# Editing a nanobody against an Echinicola nuclear transport factor 2 family protein

A tyrosine on one of the target's strands lies where all three binding loops of the starting nanobody meet. The target is a nuclear transport factor 2 family protein from Echinicola, possibly a single domain of it. All structures and binding effects here come from computation, not experiment.

Target sequence: MTEKGKFLKSFNEAFANGDIKTVLDAMTDDVEWVIVGDKTILGKAAVQSELQQMMPKAPLKISLAQIITHGKEAAVSGKIKMKDESLYAFCDTYEFSGFKNPKIKKMVSFVIKVDQTA

Starting nanobody: QVQLVESGGGSVQAGGSLRLSCAASGRTFSLRAMAWFRQAPGKERENVAVISSSGRETYYAESVKGRFTISRDNAKNTVYLQMNSLKPEDTAVYYCAAARGFFVFDGLDIRPGYWGQGTQVTVSS

A model of the two together, with the target as the first chain:
Amino acid sequence: MTEKGKFLKSFNEAFANGDIKTVLDAMTDDVEWVIVGDKTILGKAAVQSELQQMMPKAPLKISLAQIITHGKEAAVSGKIKMKDESLYAFCDTYEFSGFKNPKIKKMVSFVIKVDQTA
Amino acid sequence: QVQLVESGGGSVQAGGSLRLSCAASGRTFSLRAMAWFRQAPGKERENVAVISSSGRETYYAESVKGRFTISRDNAKNTVYLQMNSLKPEDTAVYYCAAARGFFVFDGLDIRPGYWGQGTQVTVSS
Repeated sequence: MTEKGKFLKSFNEAFANGDIKTVLDAMTDDVEWVIVGDKTILGKAAVQSELQQMMPKAPLKISLAQIITHGKEAAVSGKIKMKDESLYAFCDTYEFSGFKNPKIKKMVSFVIKVDQTA
Repeated sequence: QVQLVESGGGSVQAGGSLRLSCAASGRTFSLRAMAWFRQAPGKERENVAVISSSGRETYYAESVKGRFTISRDNAKNTVYLQMNSLKPEDTAVYYCAAARGFFVFDGLDIRPGYWGQGTQVTVSS
């Protein structure tokens, strides 16, 4: 696994655990977060506000499938399982600020509901 | 990006029934908990009912429990409020609301991120 791959694994685990500080520390000040079909969030302050409003109080059950890295770009796919057994699939793409000591400059999130129990 | 449009409001005599519908735009409806709120003249907006993204969990305000039923049809991007045994006290503007976050179900403590324009329900004695 690449260094960016290890970074993104830790990033997604921090998100699942509600560790907003770690999530924000991984981003540039001018980060862009696109939630496809919903909204675009610009800047670290706006991302912080959104995370405080949208993140669950209890940890999410996340499983990562693929982590693909190439240059300043990456993709991570996986699933999130809810307490009521609802299942969601996601694929997020990333653009990093640079090659060494990378931070997330742009994140594009695709999320769909996968109904496996209902 | 999410737009919510309520319909089904109107005037009805006490004891009657109405069914409200809320059509949601976009592709994220099935990811969100949905709620109905109401606001009577001169009063604060209050949460009436909430339904989880899956539809498997619901919560109701005590004032409507047993009379109102919230449901959703994720294939049609629509949430419903069946209101039975209506009372003059149920007279209000009813608003559809969608949770701000995905993956979150806080019951009556829902954190709305999107609101409809509201539909008037009037119950006369």

Numbering is sequential along each chain, with no antibody scheme. Each mutant is made from and compared with the incumbent, the best design so far, which is initially the starting nanobody.

## R56Y

Is R56Y predicted to weaken or strengthen association with the target?

Result: It greatly weakens predicted association. The binder's Arg56, in CDR2, hydrogen-bonds to the backbone of target Asp84. Tyrosine lacks arginine's flexible reach and charge, which may matter here, but the mutant has no reliable pose to inspect.

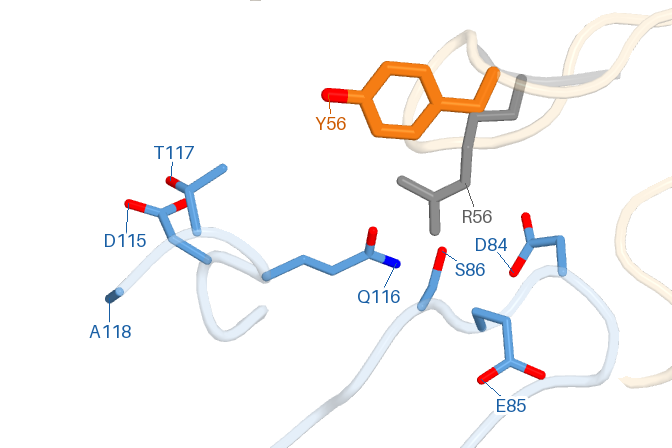
R56Y near target Asp84, Glu85 and Ser86, with the old side chain gray, the new one orange and target residues blue. In every panel, a dashed line is a polar contact in that particular model; the text follows the consensus of the predictions, so the two can differ.

## S30I

Does S30I favour or disfavour binding in the model?

Result: It disfavours predicted binding. The binder's Ser30, in CDR1, only grazes target Tyr88 and Lys113. A branched, nonpolar side chain may fit this edge poorly, although the mutant's placement is too uncertain to tell.

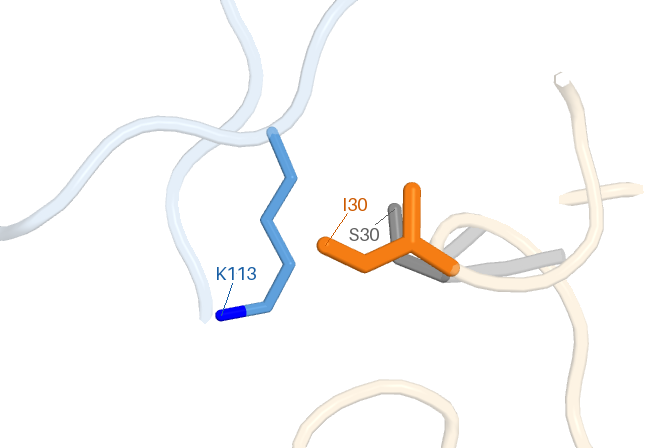
S30I beside target Lys113.

## T28Y

How does T28Y change predicted affinity?

Result: It probably lowers it sharply. The binder's Thr28, in CDR1, brushes target Val36, Gly37 and Asp38. A ring could crowd that stretch, but such light contacts explain little, and no dependable pose emerges.

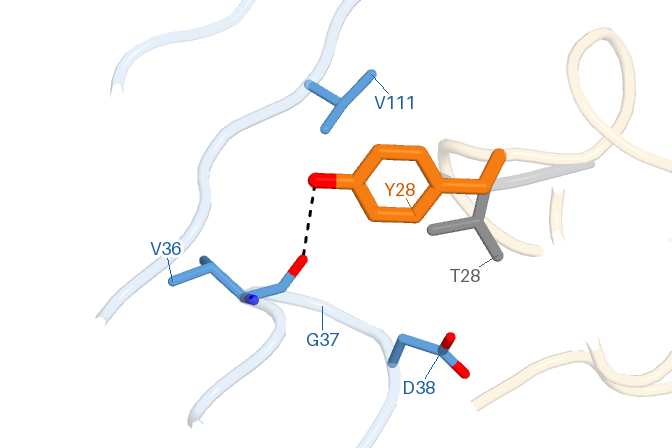
T28Y near target Val36, Gly37 and Asp38.

## R32K and V104G

Do R32K and V104G together weaken or strengthen the modelled association?

Result: They weaken it in the model. In CDR1, lysine preserves Arg32's salt bridge with target Asp38. In CDR3, Val104 rests against target Pro56, whereas glycine only skims target Met54. The binder's Phe103 picks up Pro56 but leaves target Tyr88, and its Gln1 leaves Asp38. Lost nonpolar packing is a plausible cause, though neither edit is tested alone.

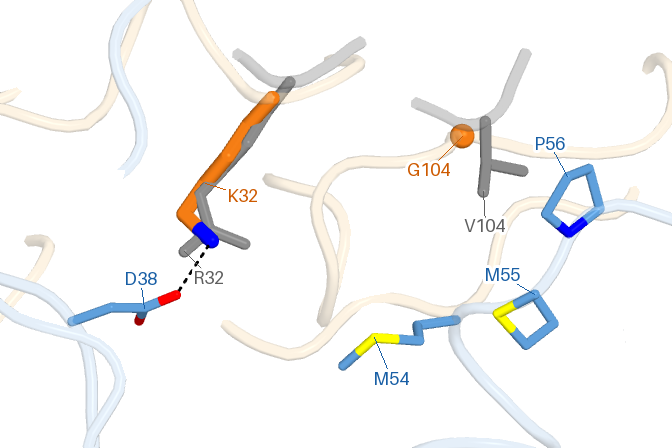
R32K and V104G with target Asp38, Met54 and Pro56.

## L31I

Is L31I expected to favour or disfavour binding?

Result: It strongly disfavours predicted binding. The binder's Leu31, in CDR1, nestles against target Tyr88, Val111, Ile112 and Lys113, and the mutant cannot be placed reliably. Isoleucine is equally large and nonpolar but branches nearer the backbone, so shape seems to matter on these strands.

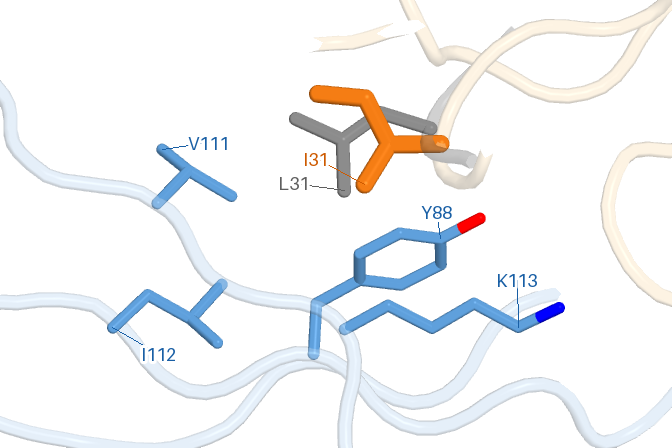
L31I among target Tyr88, Val111, Ile112 and Lys113.

## L31K and G101S

How do L31K and G101S change predicted affinity?

Result: They probably lower it greatly, and the pose becomes uncertain. Lysine brings a charge to Leu31's largely nonpolar seat, near target Lys113. Serine adds a side chain where the binder's Gly101, in CDR3, just reaches target Met54. Either could be responsible.

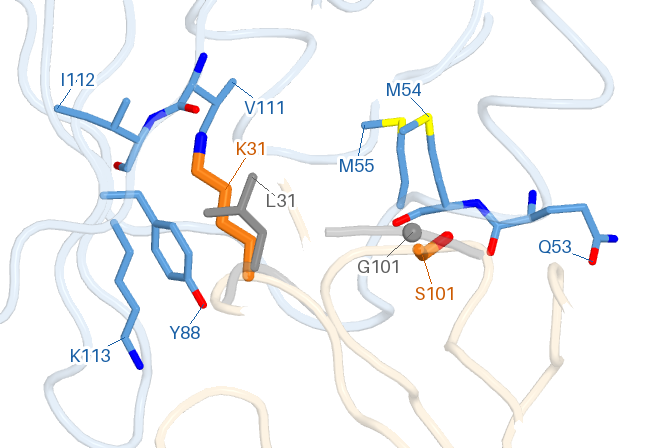
L31K and G101S laid onto the earlier design's pose, with target Met54, Tyr88, Val111 and Lys113.

## L31N

Does L31N weaken or strengthen the computed association?

Result: It weakens the computed association severely, leaving no trustworthy pose. Asparagine branches at the same point as leucine but offers a polar amide to target Tyr88, Val111 and Ile112. Taken with the other substitutions, this suggests that binder position 31 needs both leucine's shape and its nonpolar surface.

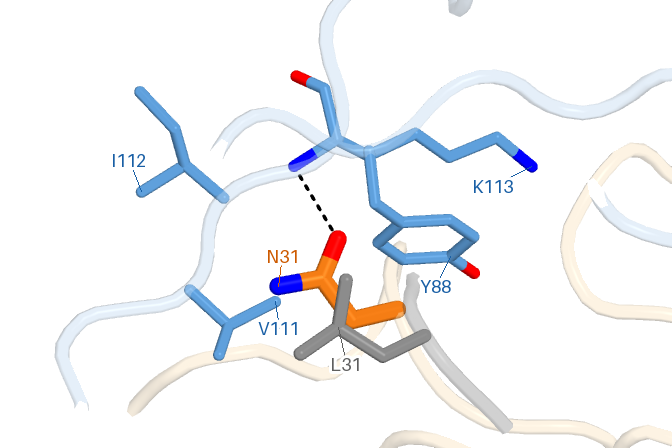
L31N facing target Tyr88, Val111, Ile112 and Lys113.

## F102Y

Does the model have F102Y favouring or disfavouring binding?

Result: It favours predicted binding, and this mutant becomes the incumbent. The binder's Phe102, in CDR3, lies against target Ile35 and Val111. Tyrosine keeps that packing and adds a hydrogen bond to target Asp38 and a backbone hydrogen bond to target Tyr88. The binder's Thr28 also settles against Asp38. The likely advantage is a hydroxyl that reaches an acid while the ring stays on nonpolar neighbours.

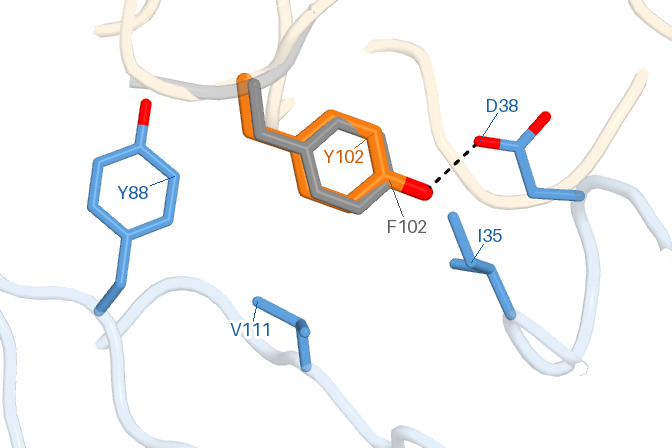
F102Y with target Ile35, Asp38, Tyr88 and Val111.

## S30H and D109G

How do S30H and D109G alter expected affinity?

Result: Predicted affinity probably falls steeply, and the pose is unresolved. Histidine enlarges the binder's Ser30 beside target Lys113, as isoleucine does in the earlier mutant. Glycine removes the salt bridge from the binder's Asp109, in CDR3, to target Lys57. Crowding and lost charge pairing are both possible causes.

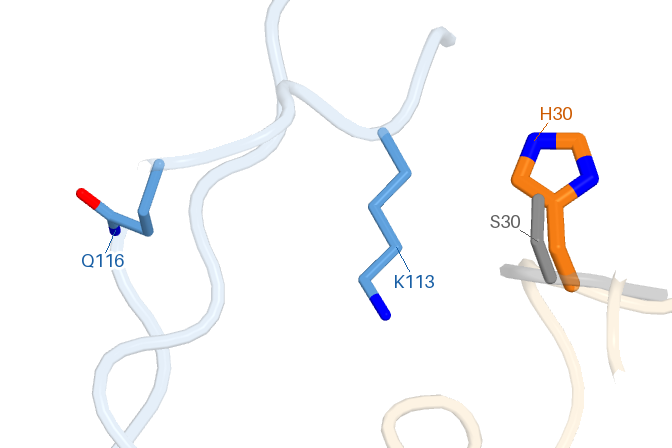
S30H near target Lys113 and Gln116.

## R32T

Is R32T predicted to weaken or strengthen association?

Result: It greatly weakens predicted association, with no convincing placement on the target. Threonine is short and neutral, so unlike arginine or lysine it cannot form a salt bridge with target Asp38. A long, positive side chain appears important at binder position 32.

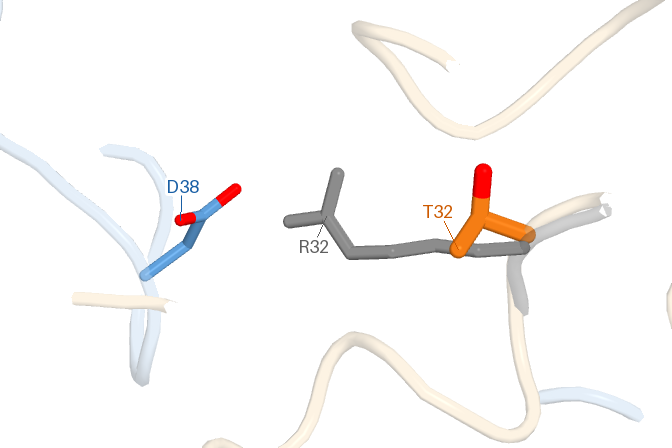
R32T opposite target Asp38.

## E57L and R100H

Are E57L and R100H expected to favour or disfavour binding?

Result: They favour predicted binding, and the new incumbent carries both alongside F102Y. In CDR2, Glu57 sets an acid against target Asp84, whereas leucine lies against Lys83 and Asp84 without that charge. In CDR3, Arg100 forms a salt bridge with target Glu50 but sits near the positive target Lys39. Histidine hydrogen-bonds to both, rests on Glu50 and keeps contact with target Gln53.

The binder's Ser52 now meets Asp84, while its Ser53 and Ser54 gain backbone hydrogen bonds to target Lys113 and Asp84, respectively. Its Leu31 leaves target Val111, and its Tyr102 loses target Ile35 and the backbone bond to Tyr88. Each edit plausibly eases a repulsion, but neither can take the credit alone.

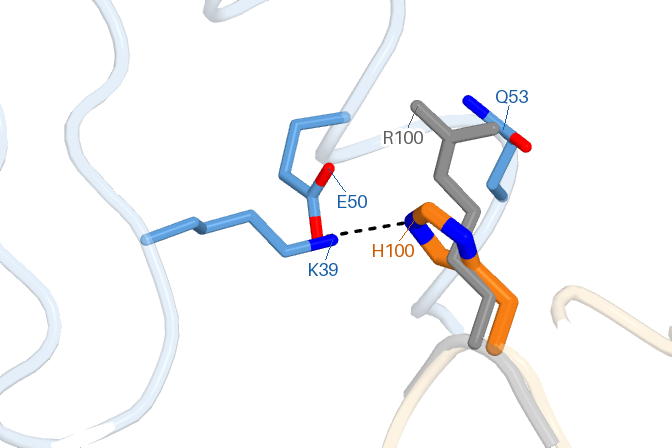
R100H with target Lys39, Glu50 and Gln53.

## S53R

How does S53R change predicted affinity?

Result: It probably lowers it sharply. The binder's Ser53, in CDR2, hydrogen-bonds to target Tyr88 and makes a backbone bond to target Lys113. Arginine may be too large for this spot and brings like charge near the lysine, though no firm pose confirms either idea.

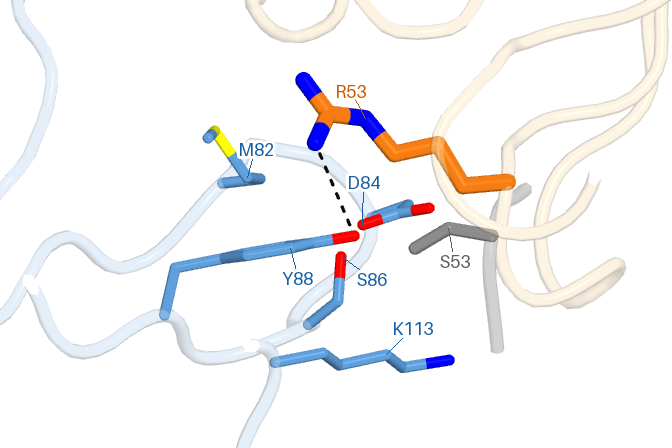
S53R near target Asp84, Tyr88 and Lys113.

## L57Y

Does L57Y weaken or strengthen the modelled association?

Result: It greatly weakens it in the model. Tyrosine keeps leucine's contact with target Asp84 but loses Lys83. The backbone bonds of the binder's Ser53 and Ser54 disappear, and its Arg111 trades a hydrogen bond to the backbone of target Met55 for packing against Gln53. The larger ring may unseat CDR2.

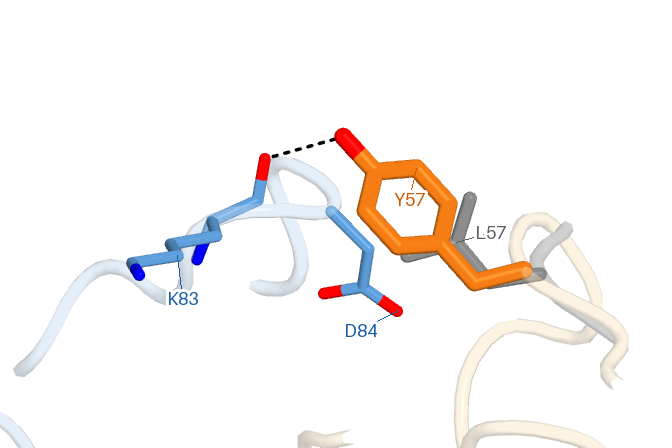
L57Y beside target Lys83 and Asp84.

## F103W

Does F103W favour or disfavour computed binding?

Result: It disfavours predicted binding. The binder's Phe103, in CDR3, sits among target Phe15, Pro56, Leu60, Ile80 and Met82. Tryptophan occupies the same hydrophobic pocket, exchanging Pro56 for Tyr88. That swap does not clearly explain the decline, though the larger ring may fit less comfortably.

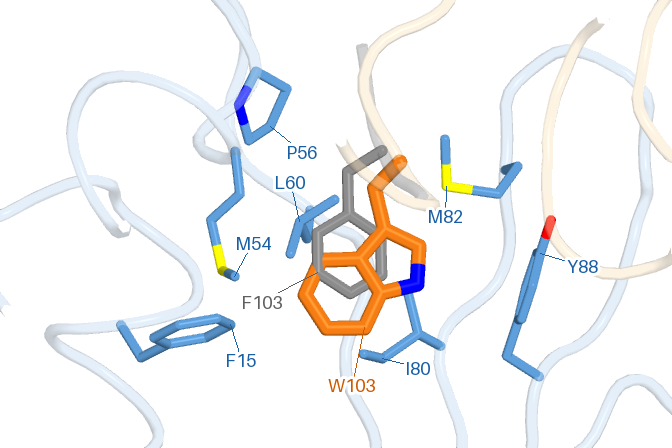
F103W among target Phe15, Pro56, Leu60, Ile80, Met82 and Tyr88.

## G55N

What does G55N do to predicted affinity?

Result: It probably lowers it. The binder's Gly55, in CDR2, grazes target Asp84. Asparagine finds no lasting partner, and the neighbouring Ser54 loses its backbone bond to Asp84. Glycine's flexibility may let the loop turn so that this bond can form.

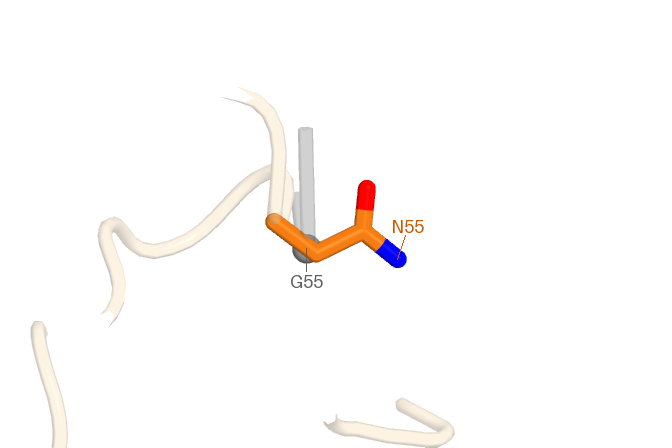
G55N, with no target residue close enough to be drawn.

## R56H and H100G

Are R56H and H100G predicted to weaken or strengthen association?

Result: They greatly weaken predicted association. Histidine at binder position 56 scarcely reaches target Asp84, losing arginine's packing and hydrogen bond. Glycine at position 100 gives up the bonds to target Lys39 and Glu50 and only brushes Glu50 and Gln53.

The binder's Leu31 and Ser54 lose backbone bonds, and its Phe103 slips from target Phe15. Its Tyr102, Phe103 and Tyr114 gain contacts with target Ile35, Val111 and Lys39, respectively, apparently without compensating. Both edits remove polar contacts, and their shares cannot be separated.

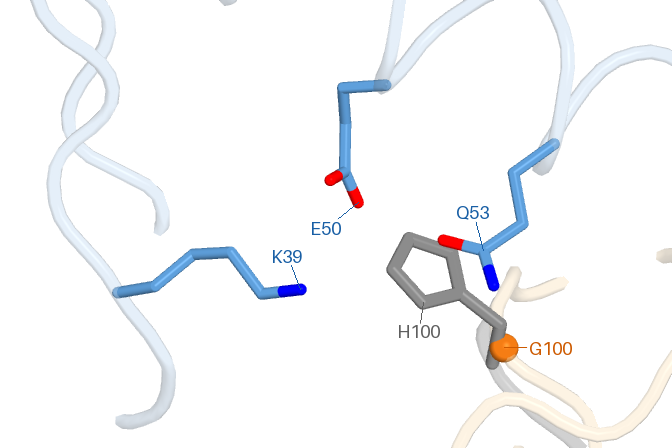
H100G near target Lys39, Glu50 and Gln53.

## L31I and S54Y

Does the model have L31I and S54Y favouring or disfavouring binding?

Result: They strongly disfavour predicted binding, and no reliable pose remains. The binder's Leu31 lies against target Tyr88, Ile112 and Lys113, with a backbone bond to Tyr88. Tyrosine replaces the compact Ser54, whose side chain and backbone both bond to target Asp84. L31I alone is very costly in the starting nanobody, so this mutant says little about S54Y itself.

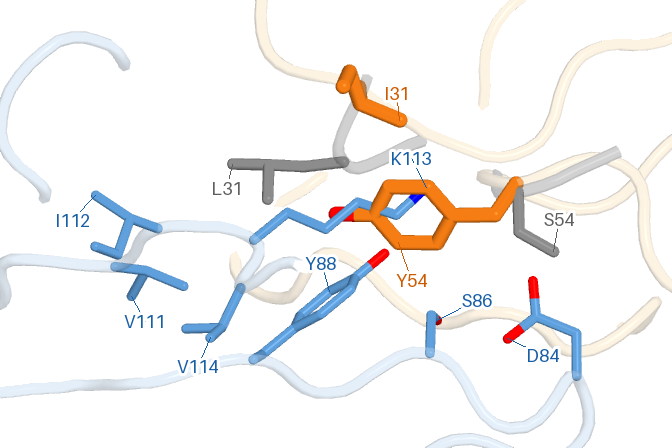
L31I and S54Y laid onto the earlier design's pose, with target Asp84, Tyr88, Ile112 and Lys113.

## The best design

The best design carries E57L, R100H and F102Y. Its predicted binding is far better than that of the starting nanobody, with moderate confidence in the modelled interface.

Final sequence: QVQLVESGGGSVQAGGSLRLSCAASGRTFSLRAMAWFRQAPGKERENVAVISSSGRLTYYAESVKGRFTISRDNAKNTVYLQMNSLKPEDTAVYYCAAAHGYFVFDGLDIRPGYWGQGTQVTVSS

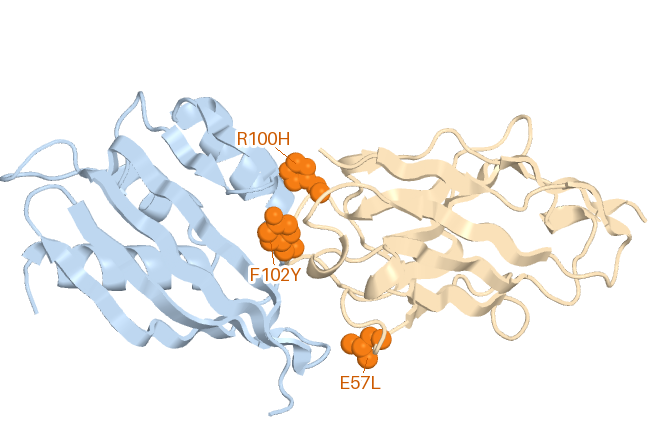
The final complex, with the target pale blue, the binder pale orange and side chains that differ from the start as orange spheres.

## What this target wants from a binder

The predictions favour nonpolar side chains of specific shape: phenylalanine at binder position 103 in the target's hydrophobic pocket, and leucine at 31 against target Tyr88, Ile112 and Lys113. Target Asp38 is best met by the binder's Arg32 and Tyr102, which supply a salt bridge and a hydrogen bond.

Around target Asp84 and Tyr88, the favoured CDR2 has small serines for hydrogen bonding, glycine at 55 and arginine at 56. Leucine at 57 and histidine at 100 are favoured as a pair, the latter linking the oppositely charged target Lys39 and Glu50. The binder's Asp106 and Arg111 add a salt bridge to target Lys83 and bonds to the target backbone around Gln53, but neither is tested by an edit.

The predictions argue against extra bulk at binder positions 28, 30, 53, 55 and 103, a tyrosine at 56 or 57, losing the charge at 32, and even a conservative replacement of Leu31.